# Editing a nanobody against a Bacillales death on curing protein

The target was a death on curing protein from Bacillales, possibly a single domain of it.

Target sequence: MDQRLVDIYVNWQVRLDEDEWYFAKAFEAITNGLSAEEAFNYIPNAVRMILLLQDDFLIWNTLYFLIRLYSIIR

The site was a largely helical, hydrophobic surface, including the target's Ile43, Val47, Leu51, Trp60, Leu63, Ile67 and Tyr70. The binder was a nanobody that met it with all three complementarity-determining regions (CDRs) and part of its framework.

Starting sequence: QVQLQESGGGLVQAGGSLRLSCAASGSISSDFFMGWYRQAPGKQRELVAVIVLDVEAAADSVKGRFTISRDNAKNTVYLQMDSLRPEDTAVYYCNAVRYDDQIKLYWGQGTQVTVSS

This is the structural model for those sequences.
Amino acid sequence: MDQRLVDIYVNWQVRLDEDEWYFAKAFEAITNGLSAEEAFNYIPNAVRMILLLQDDFLIWNTLYFLIRLYSIIR
Amino acid sequence: QVQLQESGGGLVQAGGSLRLSCAASGSISSDFFMGWYRQAPGKQRELVAVIVLDVEAAADSVKGRFTISRDNAKNTVYLQMDSLRPEDTAVYYCNAVRYDDQIKLYWGQGTQVTVSS
Repeated sequence: MDQRLVDIYVNWQVRLDEDEWYFAKAFEAITNGLSAEEAFNYIPNAVRMILLLQDDFLIWNTLYFLIRLYSIIR
Repeated sequence: QVQLQESGGGLVQAGGSLRLSCAASGSISSDFFMGWYRQAPGKQRELVAVIVLDVEAAADSVKGRFTISRDNAKNTVYLQMDSLRPEDTAVYYCNAVRYDDQIKLYWGQGTQVTVSS
């Protein structure tokens, strides 16, 4: 699994307290500049992360990441 | 509006198999995320399997035993459950996430799976 994605969830509560846009910025850093093929190939990382999280708030934030990938793919 | 209906639950002995179905009342072609959750009494809801843009995966707790699939022609998502254990006893819910201009989340009513020892 891509460590950049995993690192987003490390200390996320503190990071979100410091910046209300934390998740949006962190996900944008991964998705900026991706081609459609690269975005499609990233889907398995996002899927595995959702299966590990088991926290409704974190799952919802990761769904927005999936939507960004989907928007690039289509 | 899409409605989801689960079926296929029931009582099964440990080591047995069940196949759950989640039938949608409308098209699911715009649903990029389909999933199966389960909730046992007194426990938190657990996501056990998902399909995202034809990428299928199951949670580690059920990996190798549960397989998710879908049939777009029938607007149906399946959960094949093999090598069932008493700890798999739960109400199983399917859900879908649609994104047009807004995110919409759809849930079924659930189907009971009971695994006896």

Residues are numbered sequentially along each chain, not by an antibody scheme. All structures and binding outcomes came from computational prediction, and none was measured experimentally. Each candidate carried one or more binder edits and was compared with the incumbent, the best design up to that point.

1. F32S/A59N was predicted to diminish binding sharply. In CDR1, Phe32 had packed against the target's Leu66, Ile67 and Tyr70, whereas Ala59 in CDR2 only grazed target Leu51. The candidate could not be placed reliably on the target. Exchanging a buried ring for a small polar serine is a plausible cause, but the two edits were not separated.

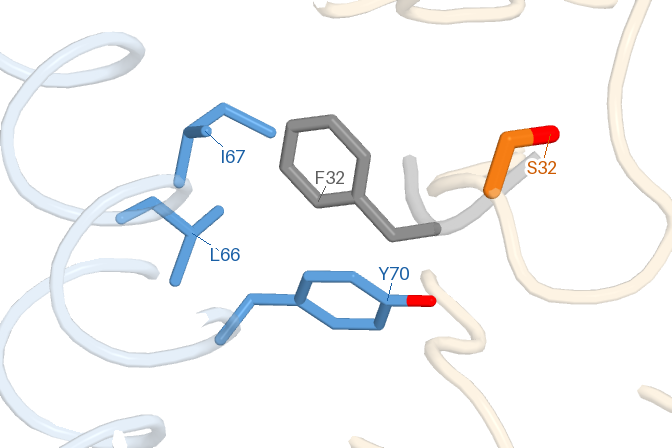
The F32S edit near target Leu66, Ile67 and Tyr70, with the old side chain gray, the new one orange and target residues blue. Each close-up shows one of several predicted models, with close polar atoms joined by dashes; only those that persist from model to model count as bonds in the text.

2. With A57I/A58F, predicted binding fell steeply. Both CDR2 alanines had lightly touched the target's Leu51, and Ala57 also its Val47. Larger hydrophobic groups might have extended those contacts, but no dependable pose emerged, suggesting too little room for at least one of them.

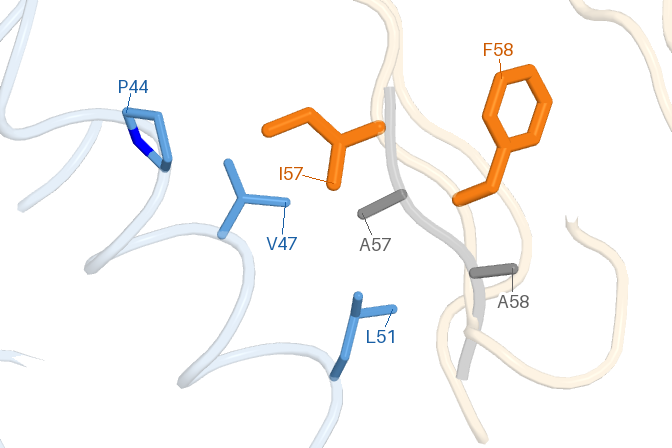
A57I/A58F beside target Pro44, Val47 and Leu51.

3. V97I was predicted to diminish binding. Val97 in CDR3 had just reached the target's Leu63. Isoleucine adds only one carbon, yet the binding mode became uncertain, which may indicate a tight fit here.

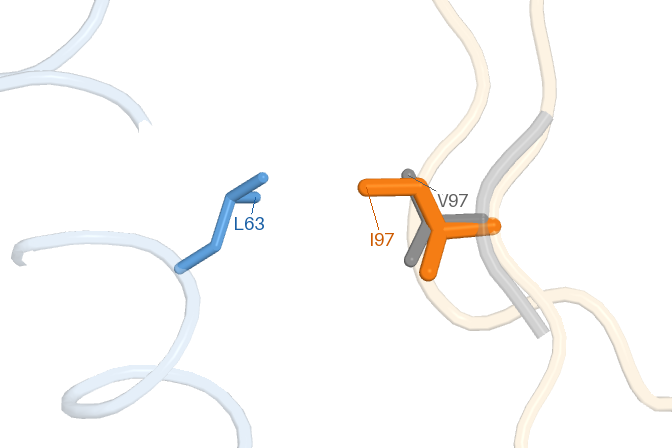
V97I laid onto the earlier pose, next to target Leu63.

4. Y99K greatly diminished predicted binding. The CDR3 tyrosine had rested against the target's Ile67, and the lysine variant had no convincing pose. A flexible, charged chain was probably a poor substitute for a flat ring on this nonpolar surface.

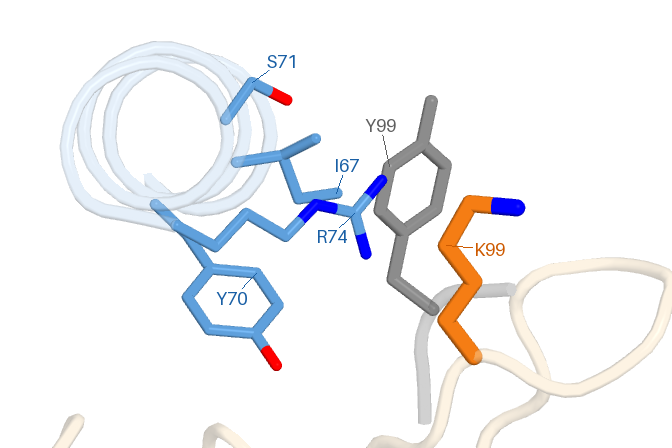
Y99K laid onto the earlier pose, with target Ile67, Tyr70, Ser71 and Arg74.

5. A58Y brought a large predicted loss of binding. The alanine's marginal contact with target Leu51 gave way to an unresolved binding mode. Together with candidate 2, this suggested that binder position 58 could not accommodate an aromatic ring.

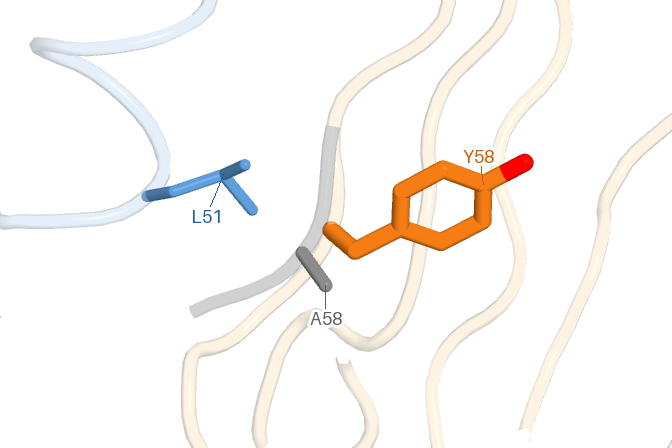
A58Y beside target Leu51.

6. L53P/L105Q was predicted to boost binding greatly, and the candidate became the incumbent. In CDR2, Leu53 had packed against the target's Ile43 and Tyr70; proline kept only Tyr70 but added a backbone hydrogen bond to it. In CDR3, Gln105 lay against target Trp60, as the leucine had. Elsewhere, binder Asp54 gained contact with target Phe40, and binder Val97 and Ile103 with target Leu63, while binder Val52 loosened from target Ile43, Val47 and Leu66. The interface appeared to have resettled, although this candidate alone could not apportion the credit.

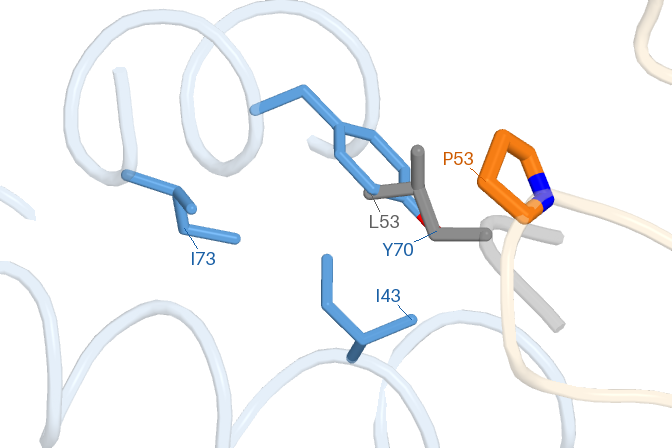
L53P with target Ile43, Tyr70 and Ile73.

7. The reversion Q105L was predicted to diminish binding severely. Either residue packed against the target's Trp60, so the contacts did not explain the difference. The comparison nevertheless showed that glutamine mattered alongside Pro53, perhaps because a polar amide suits a partly exposed position.

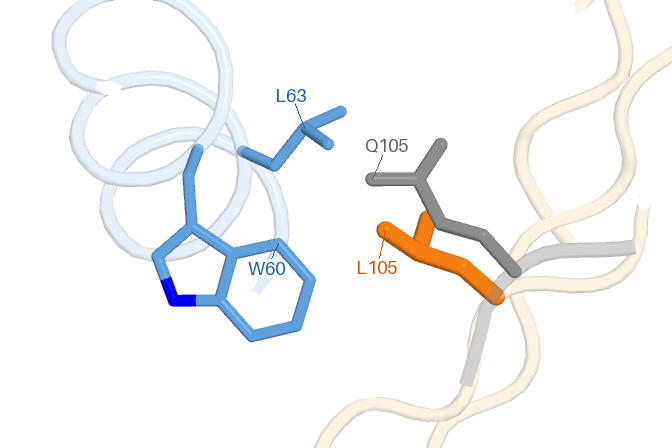
Q105L near target Trp60 and Leu63.

8. Reverting the other edit, P53L, diminished predicted binding. Leucine regained the target's Ile43, and binder Val52 recovered its earlier packing. However, the backbone hydrogen bond to target Tyr70 disappeared, as did the contacts of binder Asp54 with target Phe40 and binder Leu47 with target Ile50. Both edits in candidate 6 therefore appeared to contribute.

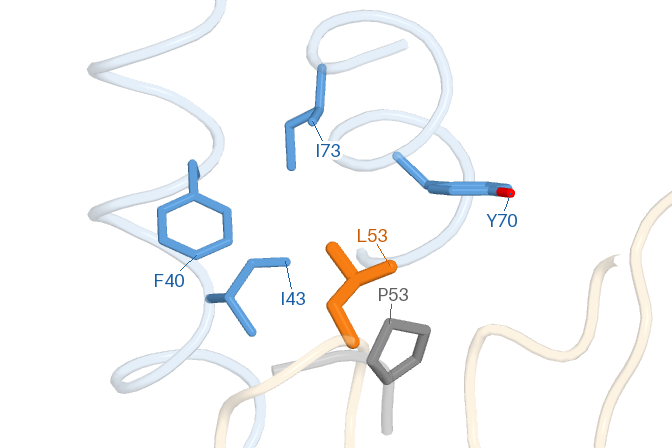
P53L among target Phe40, Ile43, Tyr70 and Ile73.

9. For D31E/D54R, the prediction was much weaker binding. Position 31 in CDR1 made no stable target contact with either acid, and Arg54 in CDR2 packed against target Phe40 as the aspartate had. Binder Val97 and Ile103, however, lost their hold on target Leu63. The longer, oppositely charged arginine may have shifted the binder, but its effect was not isolated.

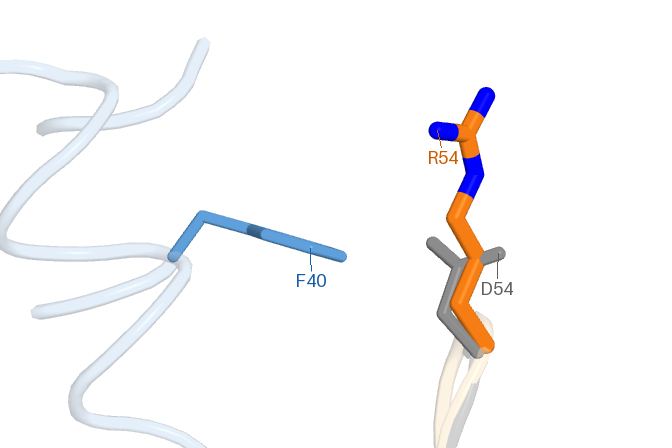
D54R beside target Phe40.

10. P53G was predicted to diminish binding substantially. Proline had both packed against and hydrogen-bonded to the target's Tyr70; with glycine, the binder found no trustworthy placement. Glycine removes the side chain and frees the backbone, so both packing and loop shape may have suffered.

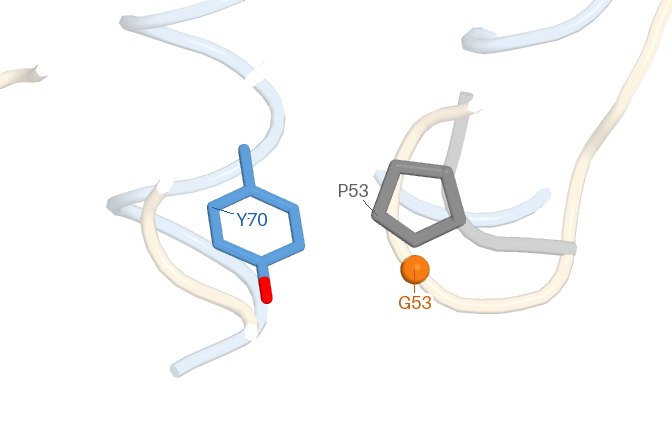
P53G next to target Tyr70.

11. P53T likewise caused a steep drop in predicted binding. No secure pose replaced the proline's arrangement against target Tyr70. Threonine is similar in size but polar and unconstrained by a ring, so volume alone seemed insufficient. Leucine may have cost less because it offered hydrophobic packing in compensation.

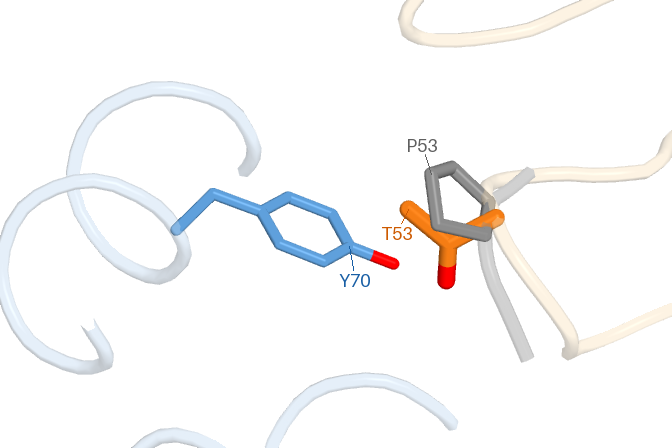
P53T laid onto the earlier pose, next to target Tyr70.

12. V52L was predicted to weaken binding greatly. In the incumbent, this CDR2 valine only brushed the target's Ile43, Val47, Leu66 and Tyr70, and the leucine variant could not be positioned with any certainty. Light contact evidently need not imply spare room, and valine's branching near the backbone may also have supported the loop.

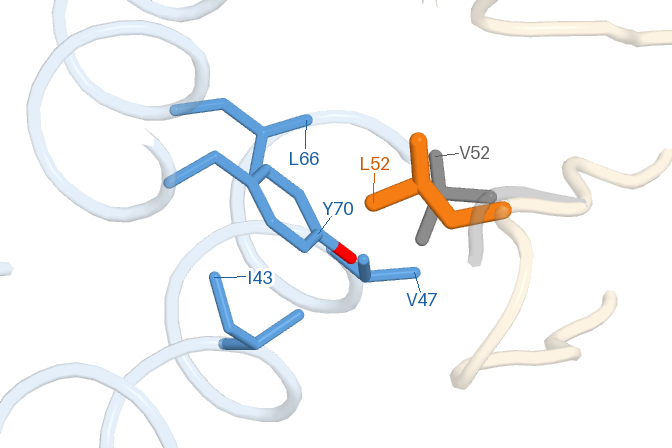
V52L laid onto the earlier pose, among target Ile43, Val47, Leu66 and Tyr70.

13. Predicted binding diminished sharply with F33Y/V50I. In CDR1, Phe33 had by then been packing against the target's Leu66, Ile67 and Tyr70, whereas tyrosine met Leu63 and Ile67. In CDR2, isoleucine kept the valine's contact with target Leu51 and added target Ile50, but binder Ile103 lost target Leu63. Either the added hydroxyl or the added bulk could have disturbed this hydrophobic center.

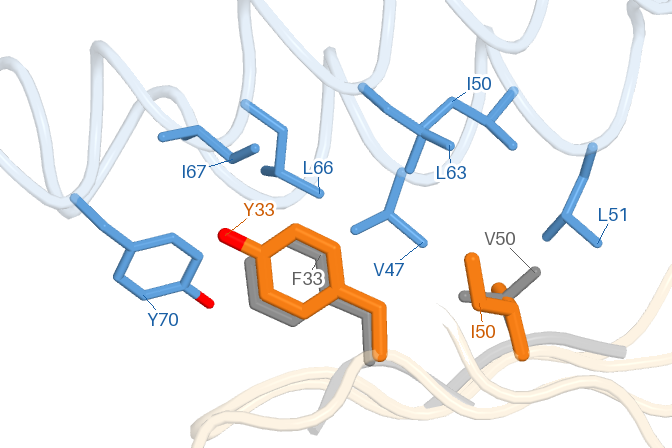
F33Y/V50I with target Val47, Ile50, Leu51, Leu63, Leu66, Ile67 and Tyr70.

14. A59W was predicted to diminish binding heavily. The alanine had scarcely reached target Leu51, and tryptophan left the pose undetermined. Since the earlier candidate with asparagine here also fared poorly, this position may favor a very small side chain, though that candidate carried a second edit.

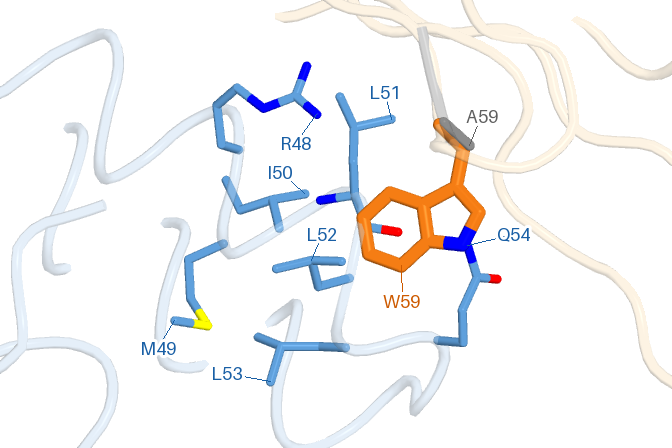
A59W laid onto the earlier pose, beside target residues Arg48 to Gln54.

15. R98D was predicted to boost binding and was carried into the new incumbent. Neither residue at this CDR3 position made a persistent target contact, so the contacts offered no explanation. The charge reversal may have acted indirectly, through loop conformation or longer-range electrostatics.

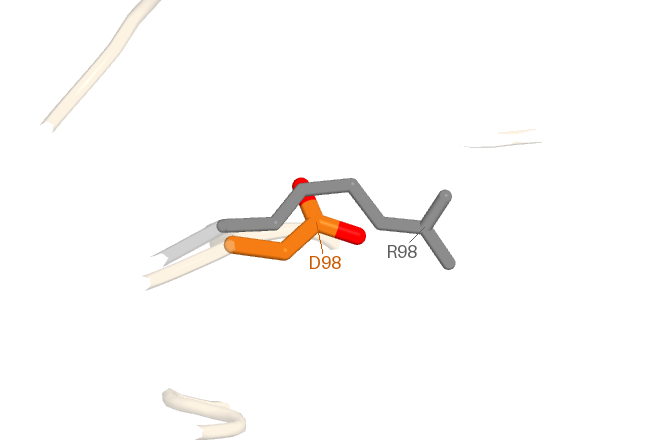
R98D, with no target residue close enough to be drawn.

16. I103F diminished predicted binding. The CDR3 isoleucine had packed against the target's Trp60, Leu63, Tyr64 and Ile67, and phenylalanine retained all but Leu63. A branched aliphatic chain probably fitted between these residues better than a flat ring.

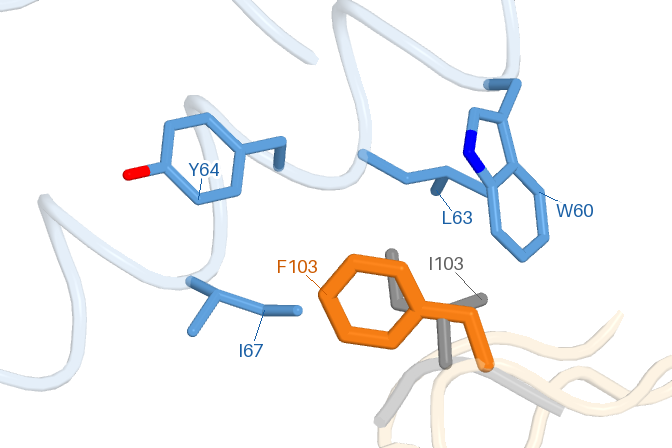
I103F among target Trp60, Leu63, Tyr64 and Ile67.

17. P53L, now alongside Asp98, was again predicted to diminish binding. Leucine reached the target's Ile43, and binder Val52 packed against target Ile43 and Val47. The hydrogen bond to target Tyr70 was lost, together with the contacts of binder Asp54 with target Phe40 and binder Phe33 with target Ile50. The preference for proline thus held in a second background.

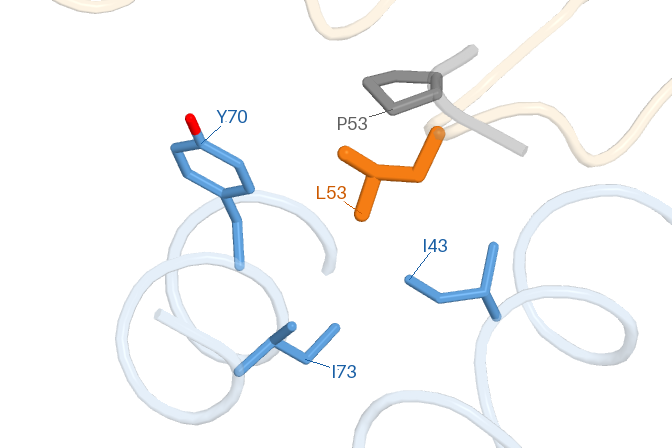
P53L with target Ile43, Tyr70 and Ile73.

18. V55Y boosted predicted binding, and this candidate replaced the incumbent. The CDR2 valine had packed against the target's Ile43, Pro44 and Val47. Tyrosine gave up Ile43, kept the other two and formed a hydrogen bond with target Arg48, while binder Val52 gained packing against target Val47 and Tyr70. A ring with a polar tip likely suited this boundary between hydrophobic and charged surface.

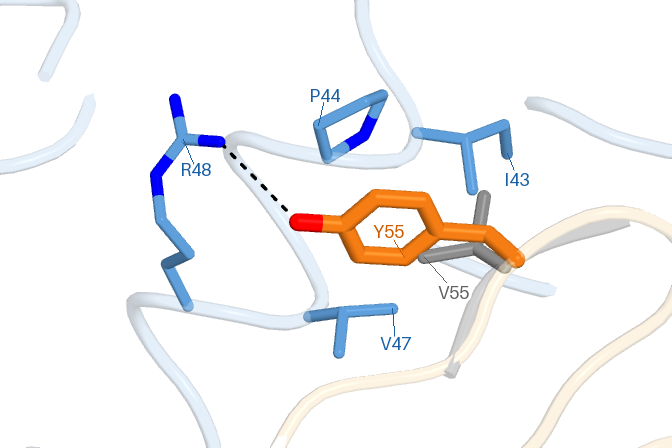
V55Y with target Ile43, Pro44, Val47 and Arg48.

The best design overall was candidate 18, which carried L53P/V55Y/R98D/L105Q. It had a confidently modelled interface and was predicted to bind far better than the starting nanobody.

Final sequence: QVQLQESGGGLVQAGGSLRLSCAASGSISSDFFMGWYRQAPGKQRELVAVIVPDYEAAADSVKGRFTISRDNAKNTVYLQMDSLRPEDTAVYYCNAVDYDDQIKQYWGQGTQVTVSS

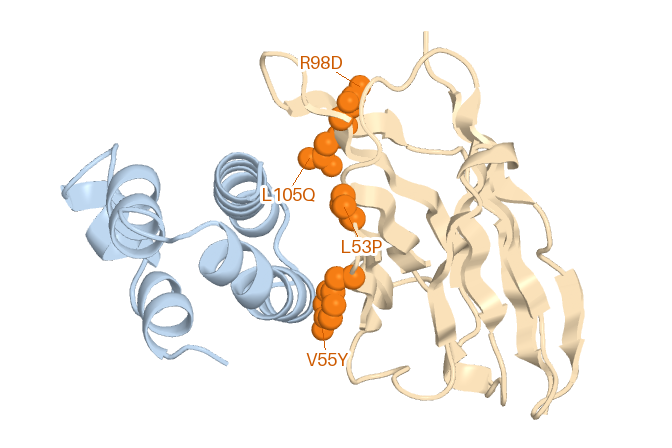
The final complex, with the target pale blue, the binder pale orange and side chains that differ from the start shown as orange spheres.

The predictions favored a closely fitted hydrophobic core. Aromatic binder residues covered one helical face, with Phe32 on target Leu66, Ile67 and Tyr70, Phe33 on target Ile50 and Leu63, and Tyr99 on target Ile67. The binder's branched Val97 and Ile103 converged on target Leu63, while its Val50 and Val52 met target Val47. From the framework, binder Leu47 packed against target Ile50 and Leu51 and made a backbone hydrogen bond to target Gln54, and binder Arg45 formed a salt bridge with target Asp56.

Around this core, the predictions favored proline at binder position 53 against target Tyr70, followed by an aspartate resting on target Phe40 and a tyrosine reaching target Arg48. They also favored aspartate at binder position 98 and glutamine at 105, for reasons the contacts did not reveal. They disfavored enlarging binder Val52, Ala58, Ala59, Val97 or Ile103, placing lysine at 99, and replacing Pro53. Above all, a light contact with this target was not a reliable sign that a larger side chain would fit.